# Residue replacements in an antibody Fv directed at a DUF6841 protein

The target is a DUF6841 domain-containing protein from Chloroflexota. Its modelled binding site is largely helical, bordered by strands and loops.

Target sequence: MNRAQIQAFLERYGQALSTGDLPAIAASWAIPALVLSETGAMAVSTAIQVESFFSQAVTWYHEQGIVATQPQLEQVTPLGERLAAVDVHWASLDKSGVEQASERAHYILHQGDDGQPRIQVALTRTA

Starting Fv: VH: EVQLVQSGAEVKKPGESLRISCKGSGYDFTDHRIEWVRQMPGKGLEWMGDILLFLDRINYSPSFQGHVTISADKSISTAYLQWSSLKASDTAMYYCARGGRGSFGYFAYWGQGTLVTVSS VL: DIVMTQTPLSLPVTPGEPASISCKSSQSLLMLFNNLTMLTWYLQKPGQSPQLLIYWADKRASGVPDRFSGSGSGTDFTLKISRVEAEDVGVYYCQNTVSIPYTFGQGTKLEIK

Structure prediction before any mutation:
Amino acid sequence: MNRAQIQAFLERYGQALSTGDLPAIAASWAIPALVLSETGAMAVSTAIQVESFFSQAVTWYHEQGIVATQPQLEQVTPLGERLAAVDVHWASLDKSGVEQASERAHYILHQGDDGQPRIQVALTRTA
Amino acid sequence: EVQLVQSGAEVKKPGESLRISCKGSGYDFTDHRIEWVRQMPGKGLEWMGDILLFLDRINYSPSFQGHVTISADKSISTAYLQWSSLKASDTAMYYCARGGRGSFGYFAYWGQGTLVTVSS
Amino acid sequence: DIVMTQTPLSLPVTPGEPASISCKSSQSLLMLFNNLTMLTWYLQKPGQSPQLLIYWADKRASGVPDRFSGSGSGTDFTLKISRVEAEDVGVYYCQNTVSIPYTFGQGTKLEIK
Repeated sequence: MNRAQIQAFLERYGQALSTGDLPAIAASWAIPALVLSETGAMAVSTAIQVESFFSQAVTWYHEQGIVATQPQLEQVTPLGERLAAVDVHWASLDKSGVEQASERAHYILHQGDDGQPRIQVALTRTA
Repeated sequence: EVQLVQSGAEVKKPGESLRISCKGSGYDFTDHRIEWVRQMPGKGLEWMGDILLFLDRINYSPSFQGHVTISADKSISTAYLQWSSLKASDTAMYYCARGGRGSFGYFAYWGQGTLVTVSS
Repeated sequence: DIVMTQTPLSLPVTPGEPASISCKSSQSLLMLFNNLTMLTWYLQKPGQSPQLLIYWADKRASGVPDRFSGSGSGTDFTLKISRVEAEDVGVYYCQNTVSIPYTFGQGTKLEIK
């Protein structure tokens, strides 16, 4: 799994987030997956759980006036042929294209047998 | 002021179709979501599903998937709940609700309810 | 599905006394994306639609008296009424909105004895 494949994955994932394409968001996750923060952990066991979770997230972004999020790939640490740790800076944009917020995300991506990278572990910064 | 006004009470027979409505006013209807909640006689509240008008997305509770249809007409700020073939067990009060401003994950505004009675 | 379990189901109270209602969820209601606890309390007074009391576990809705308070995190939540008044009669519901289906507790009927 190389940097170009990771960049392409993040752009597709960002587009799915920006348009609220819940099936495409869910397809970007490896099942089972894990989401971690300083305040807790969530196991992700089904695609339906991803869709349910991000249905609320897209409402949250909408209420904040955010219509798009764009990835800035900062670092890739290979952990083997099919594993990589990835640091991403997500820029959240309003309808005028102005960045209203940014967040850092840290992922462990796993490349499946179909050649597609997916999120196996997500670390999010909270409060 | 935000208002949700539901259609009037219905008395139906098993096998008949029905569509009930929830009209939103006092806000931008297309920027929000409408929730549907059932309350069977003498029972608690049950979330049935919702429609996210800003995404044209409909979610159903698994218990109601395939049993009801949720829809909306944005041009008249109205959401709908529909049955193609009513059962006696569909006898209940049906509420629509909307989330609060700047906050999601709670239902701040509720319609007055539509009582549906299905009996032979 | 997240199961929401309320106790007690029936709560007779003398006016002026405190009341406490427990709600337990089968899974955490913490939404890690935004660190919000997606638990809501409603009151349904006799013959009325439900009305919002508490959102995000501990935030009082506009117009709700300060004798109502919510607390808890994760899976264990409490609604307290410091001094029950006659107008507080009705059925109290907790609700999960962290994931579909957005399940309610069974309800707690508060009555004046």

Numbering is sequential along each chain and follows no antibody scheme. All structures are predicted, and every effect rests on a computed assessment of the interface, not a measurement.

In the starting design, both chains meet the target helix bearing Gln56, Thr59 and Trp60. Heavy-chain CDR-H2 extends toward target Gly20 and Leu22, while light-chain CDR-L1 reaches target Val35, Thr39 and Gly40. Each variant is made from and compared with the incumbent, the best design so far.

## Heavy-chain p.Phe54Asn

Heavy-chain Phe54, in CDR-H2, rests against target Thr59 and His62. With p.Phe54Asn, predicted affinity falls, and the starting design remains the incumbent. The variant has no reliable pose, but a small amide probably cannot cover the surface that the ring does.

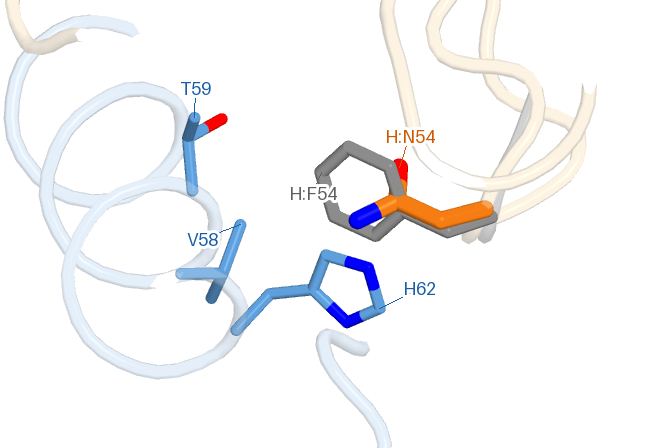
Heavy-chain p.Phe54Asn is overlaid on the earlier pose, with the old side chain gray, the new one orange, and target Val58, Thr59 and His62 blue. The close-ups each come from a single predicted structure, whose polar contacts are dashed; some don't hold up in repeat predictions, and the text doesn't count them.

## Heavy-chain p.Gly105Ala

Heavy-chain Gly105, in CDR-H3, only grazes target Gln56. Modelled binding suffers with p.Gly105Ala, so glycine stays. The variant's placement is uncertain. There may be no room for a methyl group, or the loop may need a backbone conformation that favors glycine.

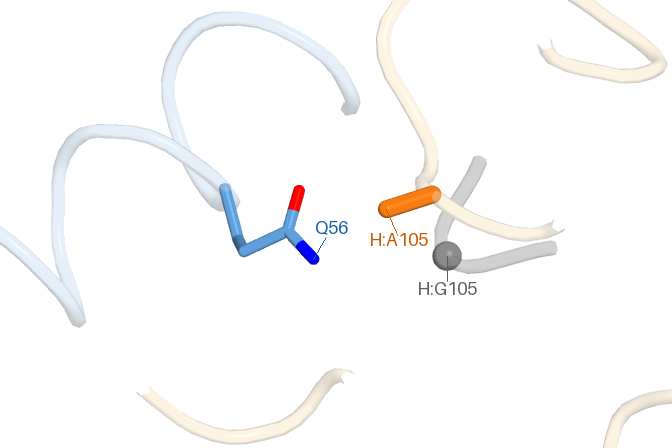
Heavy-chain p.Gly105Ala is overlaid on the earlier pose beside target Gln56.

## Light-chain p.Tyr102Ala

Light-chain Tyr102, in CDR-L3, makes marginal contact with target Ser55 and Gln56. Placed in the incumbent, p.Tyr102Ala shifts predicted binding unfavorably and is dropped. No dependable pose emerges. Such light contact hardly explains the loss, so the ring may also support the neighboring loops.

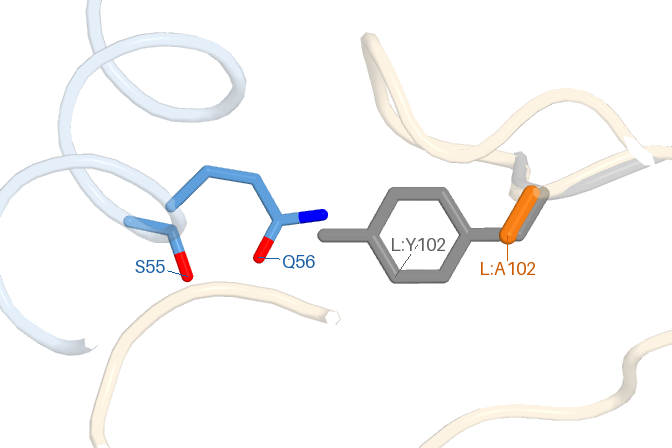
Light-chain p.Tyr102Ala is overlaid on the earlier pose near target Ser55 and Gln56.

## Light-chain p.Ile100Leu

Light-chain Ile100, also in CDR-L3, brushes target Ser52. Edited by p.Ile100Leu, the Fv is expected to bind about as strongly, and the incumbent stands. Leucine lies against Ser52 and forms a backbone hydrogen bond to it. These contacts bring no clear gain, suggesting that either aliphatic shape serves here.

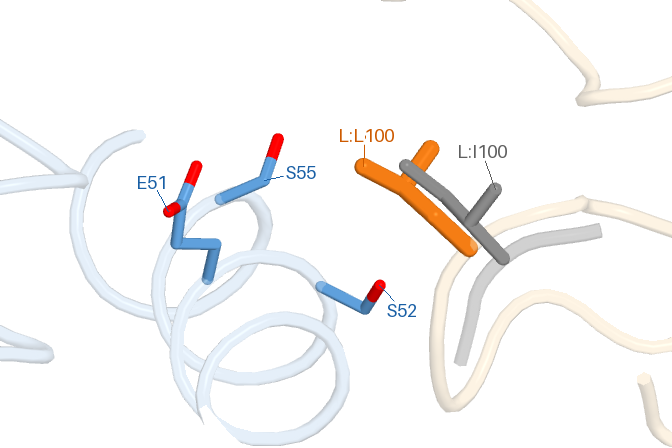
Light-chain p.Ile100Leu is shown with target Glu51, Ser52 and Ser55.

## Light-chain p.Phe33Pro

Light-chain Phe33, in CDR-L1, sits on a hydrophobic patch formed by target Phe53, Ala57 and Trp60. When p.Phe33Pro is applied, binding is predicted to weaken, and phenylalanine is retained. The variant cannot be placed with confidence. Proline removes the aromatic surface and restricts the backbone, and either change could account for the loss.

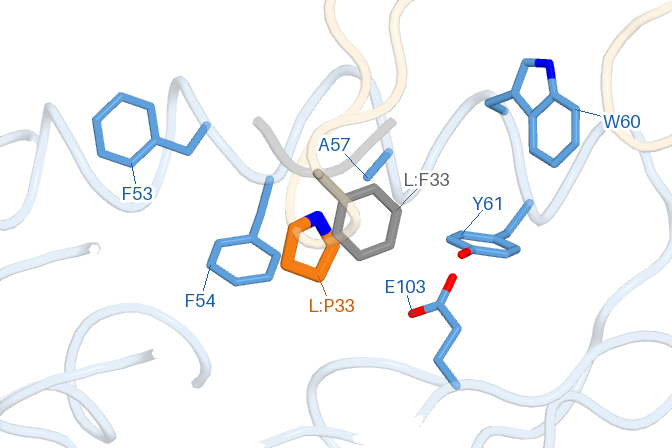
Light-chain p.Phe33Pro appears among target residues including Phe53, Ala57, Trp60 and Tyr61.

## Heavy-chain p.Phe104Asn

Heavy-chain Phe104, in CDR-H3, lies across target Gln56, Thr59 and Trp60. The p.Phe104Asn replacement renders the modelled Fv less sticky toward the target and is discarded. Its new contacts are unresolved. Asparagine is probably too short and polar to replace a ring spanning adjacent turns of the helix.

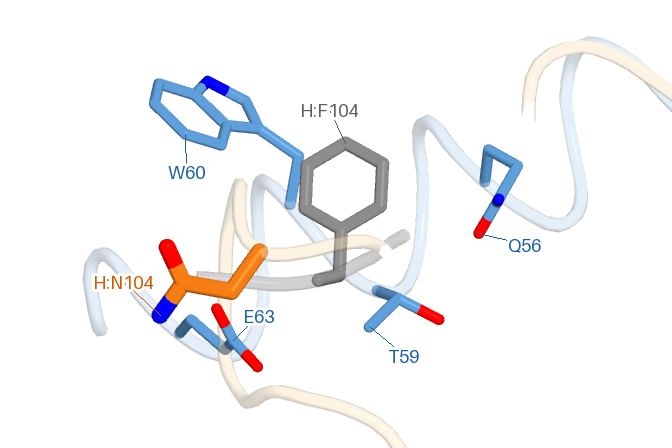
Heavy-chain p.Phe104Asn is overlaid on the earlier pose with target Gln56, Thr59, Trp60 and Glu63.

## Light-chain p.Tyr102Gln

This variant puts a polar amide in place of light-chain Tyr102, which skims target Ser55 and Gln56. With p.Tyr102Gln, computed affinity falls, and the incumbent is unchanged. No trustworthy pose results. Glutamine can form hydrogen bonds, so that ability alone seems insufficient to replace tyrosine.

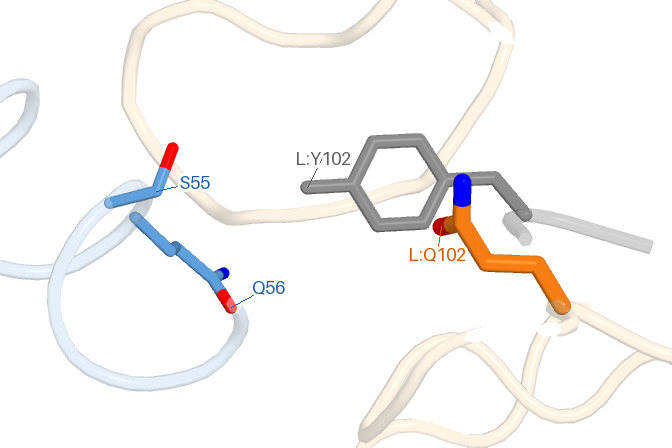
Light-chain p.Tyr102Gln is shown beside target Ser55 and Gln56.

## Light-chain p.Tyr102Trp

Here a larger aromatic residue replaces light-chain Tyr102 at the fringe of target Ser55 and Gln56. Predicted binding suffers with p.Tyr102Trp, which is set aside. The pose is again uncertain. Since alanine, glutamine and tryptophan all fall short, the position appears to favor the particular size and shape of tyrosine, perhaps including its hydroxyl.

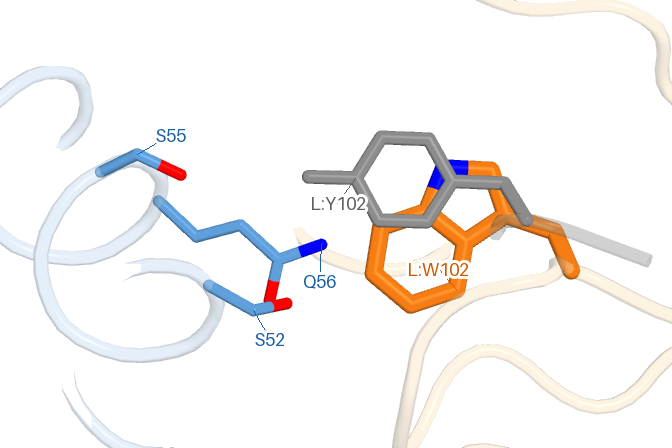
Light-chain p.Tyr102Trp is shown with target Ser52, Ser55 and Gln56.

## Light-chain p.Asn35Asp

Light-chain Asn35, in CDR-L1, forms a hydrogen bond with Thr39 in a target loop. Introduced into the incumbent, p.Asn35Asp produces a large favorable shift in predicted binding, and this variant becomes the incumbent.

Aspartate keeps the hydrogen bond and also settles against Thr39. Nearby, light-chain Met31 gains contact with target Phe53, and light-chain Phe33 with target Gln56. The replacement adds a negative charge with little change in shape. The carboxylate may accept a stronger hydrogen bond and help seat the whole loop.

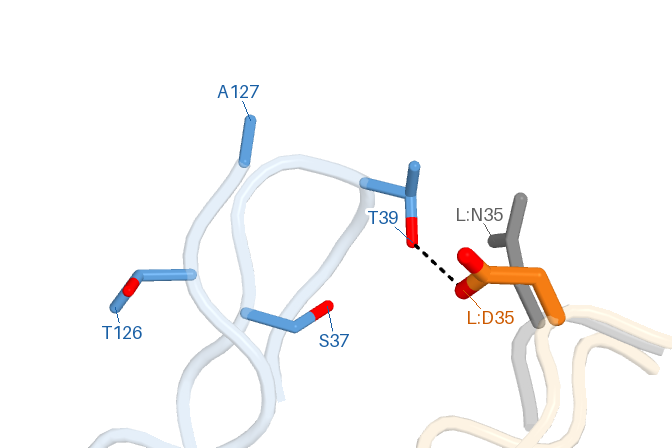
Light-chain p.Asn35Asp is shown with target Ser37, Thr39, Thr126 and Ala127.

## Heavy-chain p.Arg57His

In the incumbent, heavy-chain Arg57 of CDR-H2 leans on target Leu22 and forms a salt bridge with target Glu51. Edited by p.Arg57His, the Fv is expected to bind more strongly. The replacement is carried forward alongside light-chain Asp35.

Histidine keeps the Leu22 contact but gives up the salt bridge. Heavy-chain Arg33 trades its hydrogen bond to target Gln56 for bonds to the side chain and backbone of target Ser55, while light-chain Ile100 loses a backbone hydrogen bond to target Ser52. A compact ring may suit Leu22 better than a long, flexible cation, although the rearranged hydrogen bonds could also contribute.

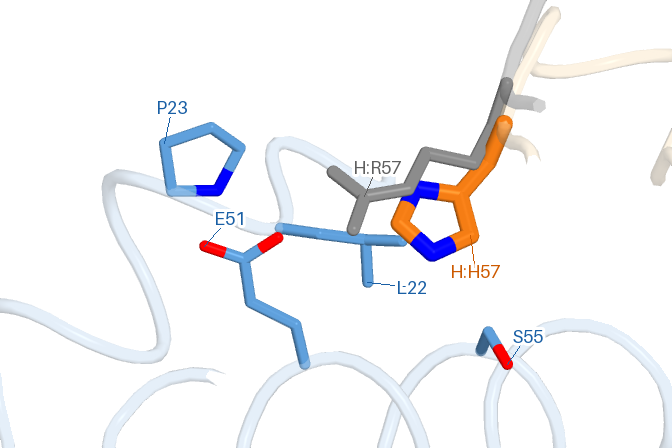
Heavy-chain p.Arg57His is shown with target Leu22, Pro23, Glu51 and Ser55.

## Light-chain p.Asn34Leu

Light-chain Asn34, in CDR-L1, rests against target Trp60. With p.Asn34Leu, predicted affinity falls sharply, and the incumbent stands.

Leucine contacts target Phe53 instead, and the pose shifts. The heavy chain gains contacts on the helix, but light-chain Leu30 leaves target Thr39, and light-chain Leu32 leaves target Gly40 and Ala41. The hydrophobic side chain may draw CDR-L1 away from its seat on the target's loop and strand.

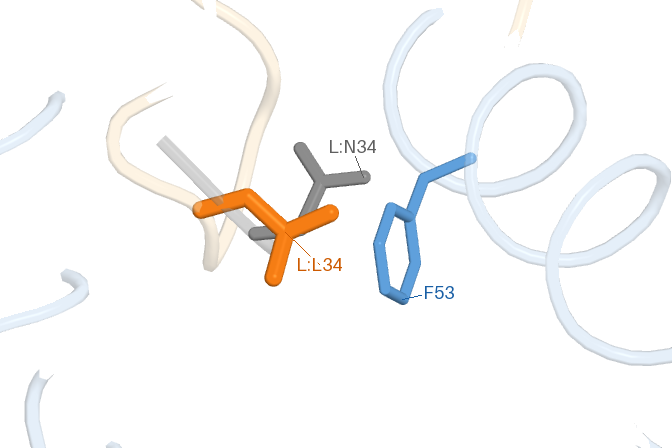
Light-chain p.Asn34Leu is shown near target Phe53, with the old binder overlaid on the new pose.

## Light-chain p.Met31Asn

Light-chain Met31, in CDR-L1, contacts target Phe53 in the incumbent. Modelled binding suffers greatly with p.Met31Asn, so methionine stays. The variant lacks a reliable pose. A flexible thioether fits well against aromatic rings, whereas a shorter amide probably loses that fit and is costly to bury.

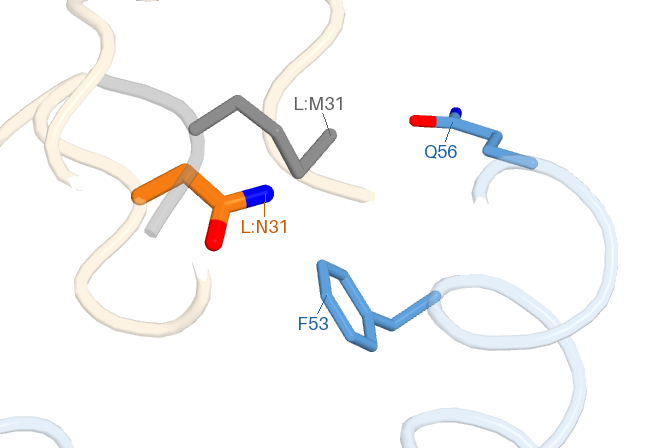
Light-chain p.Met31Asn is shown with target Phe53 and Gln56.

## Heavy-chain p.His32Tyr

Heavy-chain His32, in CDR-H1, has no consistent contact with the target. Placed in the incumbent, p.His32Tyr shifts computed binding unfavorably and is not kept.

Tyrosine likewise finds no steady partner. Light-chain Phe33 gains contacts with target Tyr61, but heavy-chain Arg33 loses its bond to the target Ser55 backbone. Heavy-chain Phe54 and light-chain Leu30 also part from target Val58 and Thr39, respectively. The effect seems indirect, perhaps because the larger ring displaces neighboring loops.

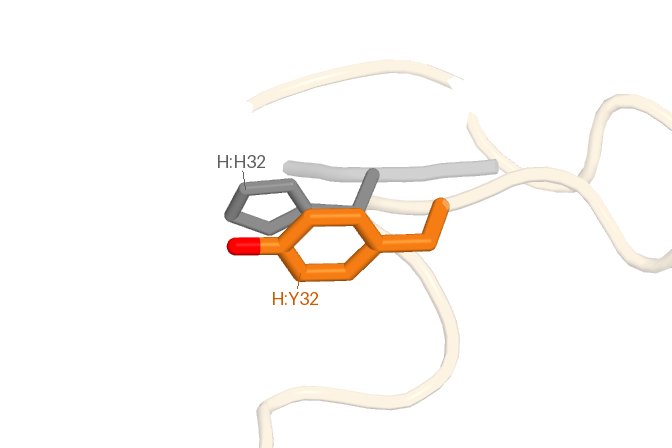
Heavy-chain p.His32Tyr is shown with no target residue close enough to draw.

## Light-chain p.Asn34Trp

This variant puts an indole in place of the amide of light-chain Asn34, which touches target Trp60. The p.Asn34Trp replacement leaves the Fv with a weaker predicted hold on the target and is dropped.

Tryptophan reaches target Ala57, Trp60 and Tyr61, but the pose moves. Heavy-chain Arg33 exchanges its bonds to target Ser55 for contact with target Thr59 and a salt bridge with target Glu63, and light-chain Phe33 loses target Gln56. As with leucine, added hydrophobic bulk appears to win local contact at the expense of the wider fit.

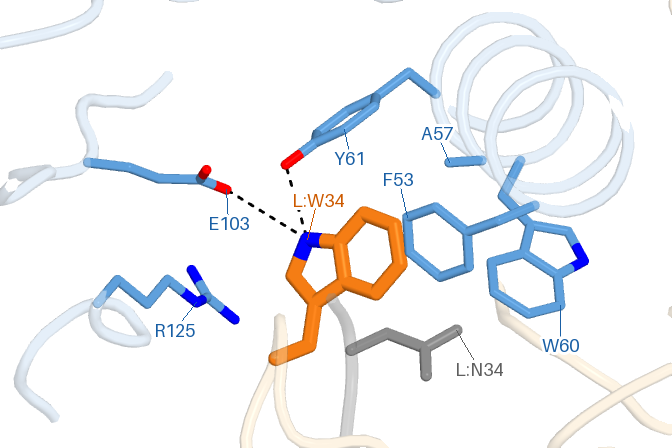
Light-chain p.Asn34Trp appears among target residues including Phe53, Ala57, Trp60 and Tyr61.

## Heavy-chain p.Leu55Ile

Heavy-chain Leu55, in CDR-H2, lies against target Gly20. When p.Leu55Ile is applied, binding is predicted to persist about unchanged, and the incumbent is retained. Isoleucine touches target Leu22 instead, and heavy-chain Arg33 loses its hydrogen bond to the target Ser55 side chain. One nonpolar contact seems to substitute for another.

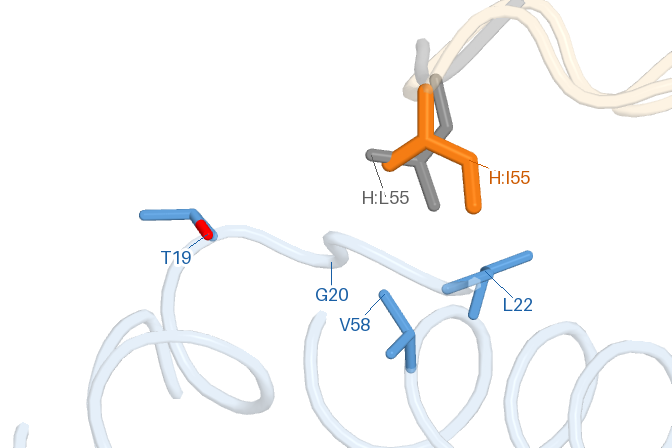
Heavy-chain p.Leu55Ile is shown with target Thr19, Gly20, Leu22 and Val58.

## Final design and interface preferences

The best design is light-chain p.Asn35Asp + heavy-chain p.Arg57His. It is predicted to bind far better than the starting Fv, with moderate confidence in the modelled interface.

Final Fv: VH: EVQLVQSGAEVKKPGESLRISCKGSGYDFTDHRIEWVRQMPGKGLEWMGDILLFLDHINYSPSFQGHVTISADKSISTAYLQWSSLKASDTAMYYCARGGRGSFGYFAYWGQGTLVTVSS VL: DIVMTQTPLSLPVTPGEPASISCKSSQSLLMLFNDLTMLTWYLQKPGQSPQLLIYWADKRASGVPDRFSGSGSGTDFTLKISRVEAEDVGVYYCQNTVSIPYTFGQGTKLEIK

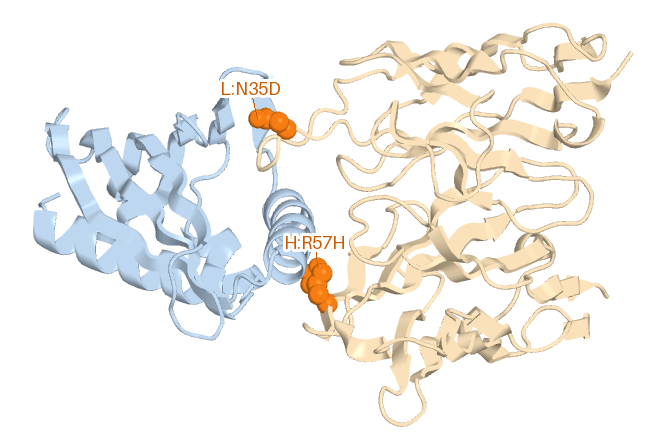
The final complex shows the target in pale blue and the Fv in pale orange, with light-chain p.Asn35Asp + heavy-chain p.Arg57His as orange spheres.

The predictions favor aromatic and other nonpolar side chains along the target helix. Heavy-chain Phe54 covers target Val58 and His62, heavy-chain Phe104 covers target Gln56 and Trp60, and light-chain Phe33 and Met31 share target Phe53. Hydrogen bonds accompany this packing, from heavy-chain Arg33 to target Ser55 and from light-chain Tyr102 and the light-chain Thr97 backbone to target Gln56.

At the edges, the predictions prefer histidine to arginine at heavy-chain position 57, beside target Leu22, and a short acidic residue at light-chain position 35. In the final model, that aspartate both bonds to target Thr39 and forms a salt bridge with target Arg125, which may help explain its benefit.

Leucine and isoleucine appear interchangeable at heavy-chain position 55 and light-chain position 100. The predictions disfavor small polar replacements for the nonpolar anchors, proline at light-chain position 33, and hydrophobic bulk at light-chain position 34. They also favor keeping light-chain Tyr102 and heavy-chain Gly105 and His32, whose replacement is costly even where direct contact is slight or absent.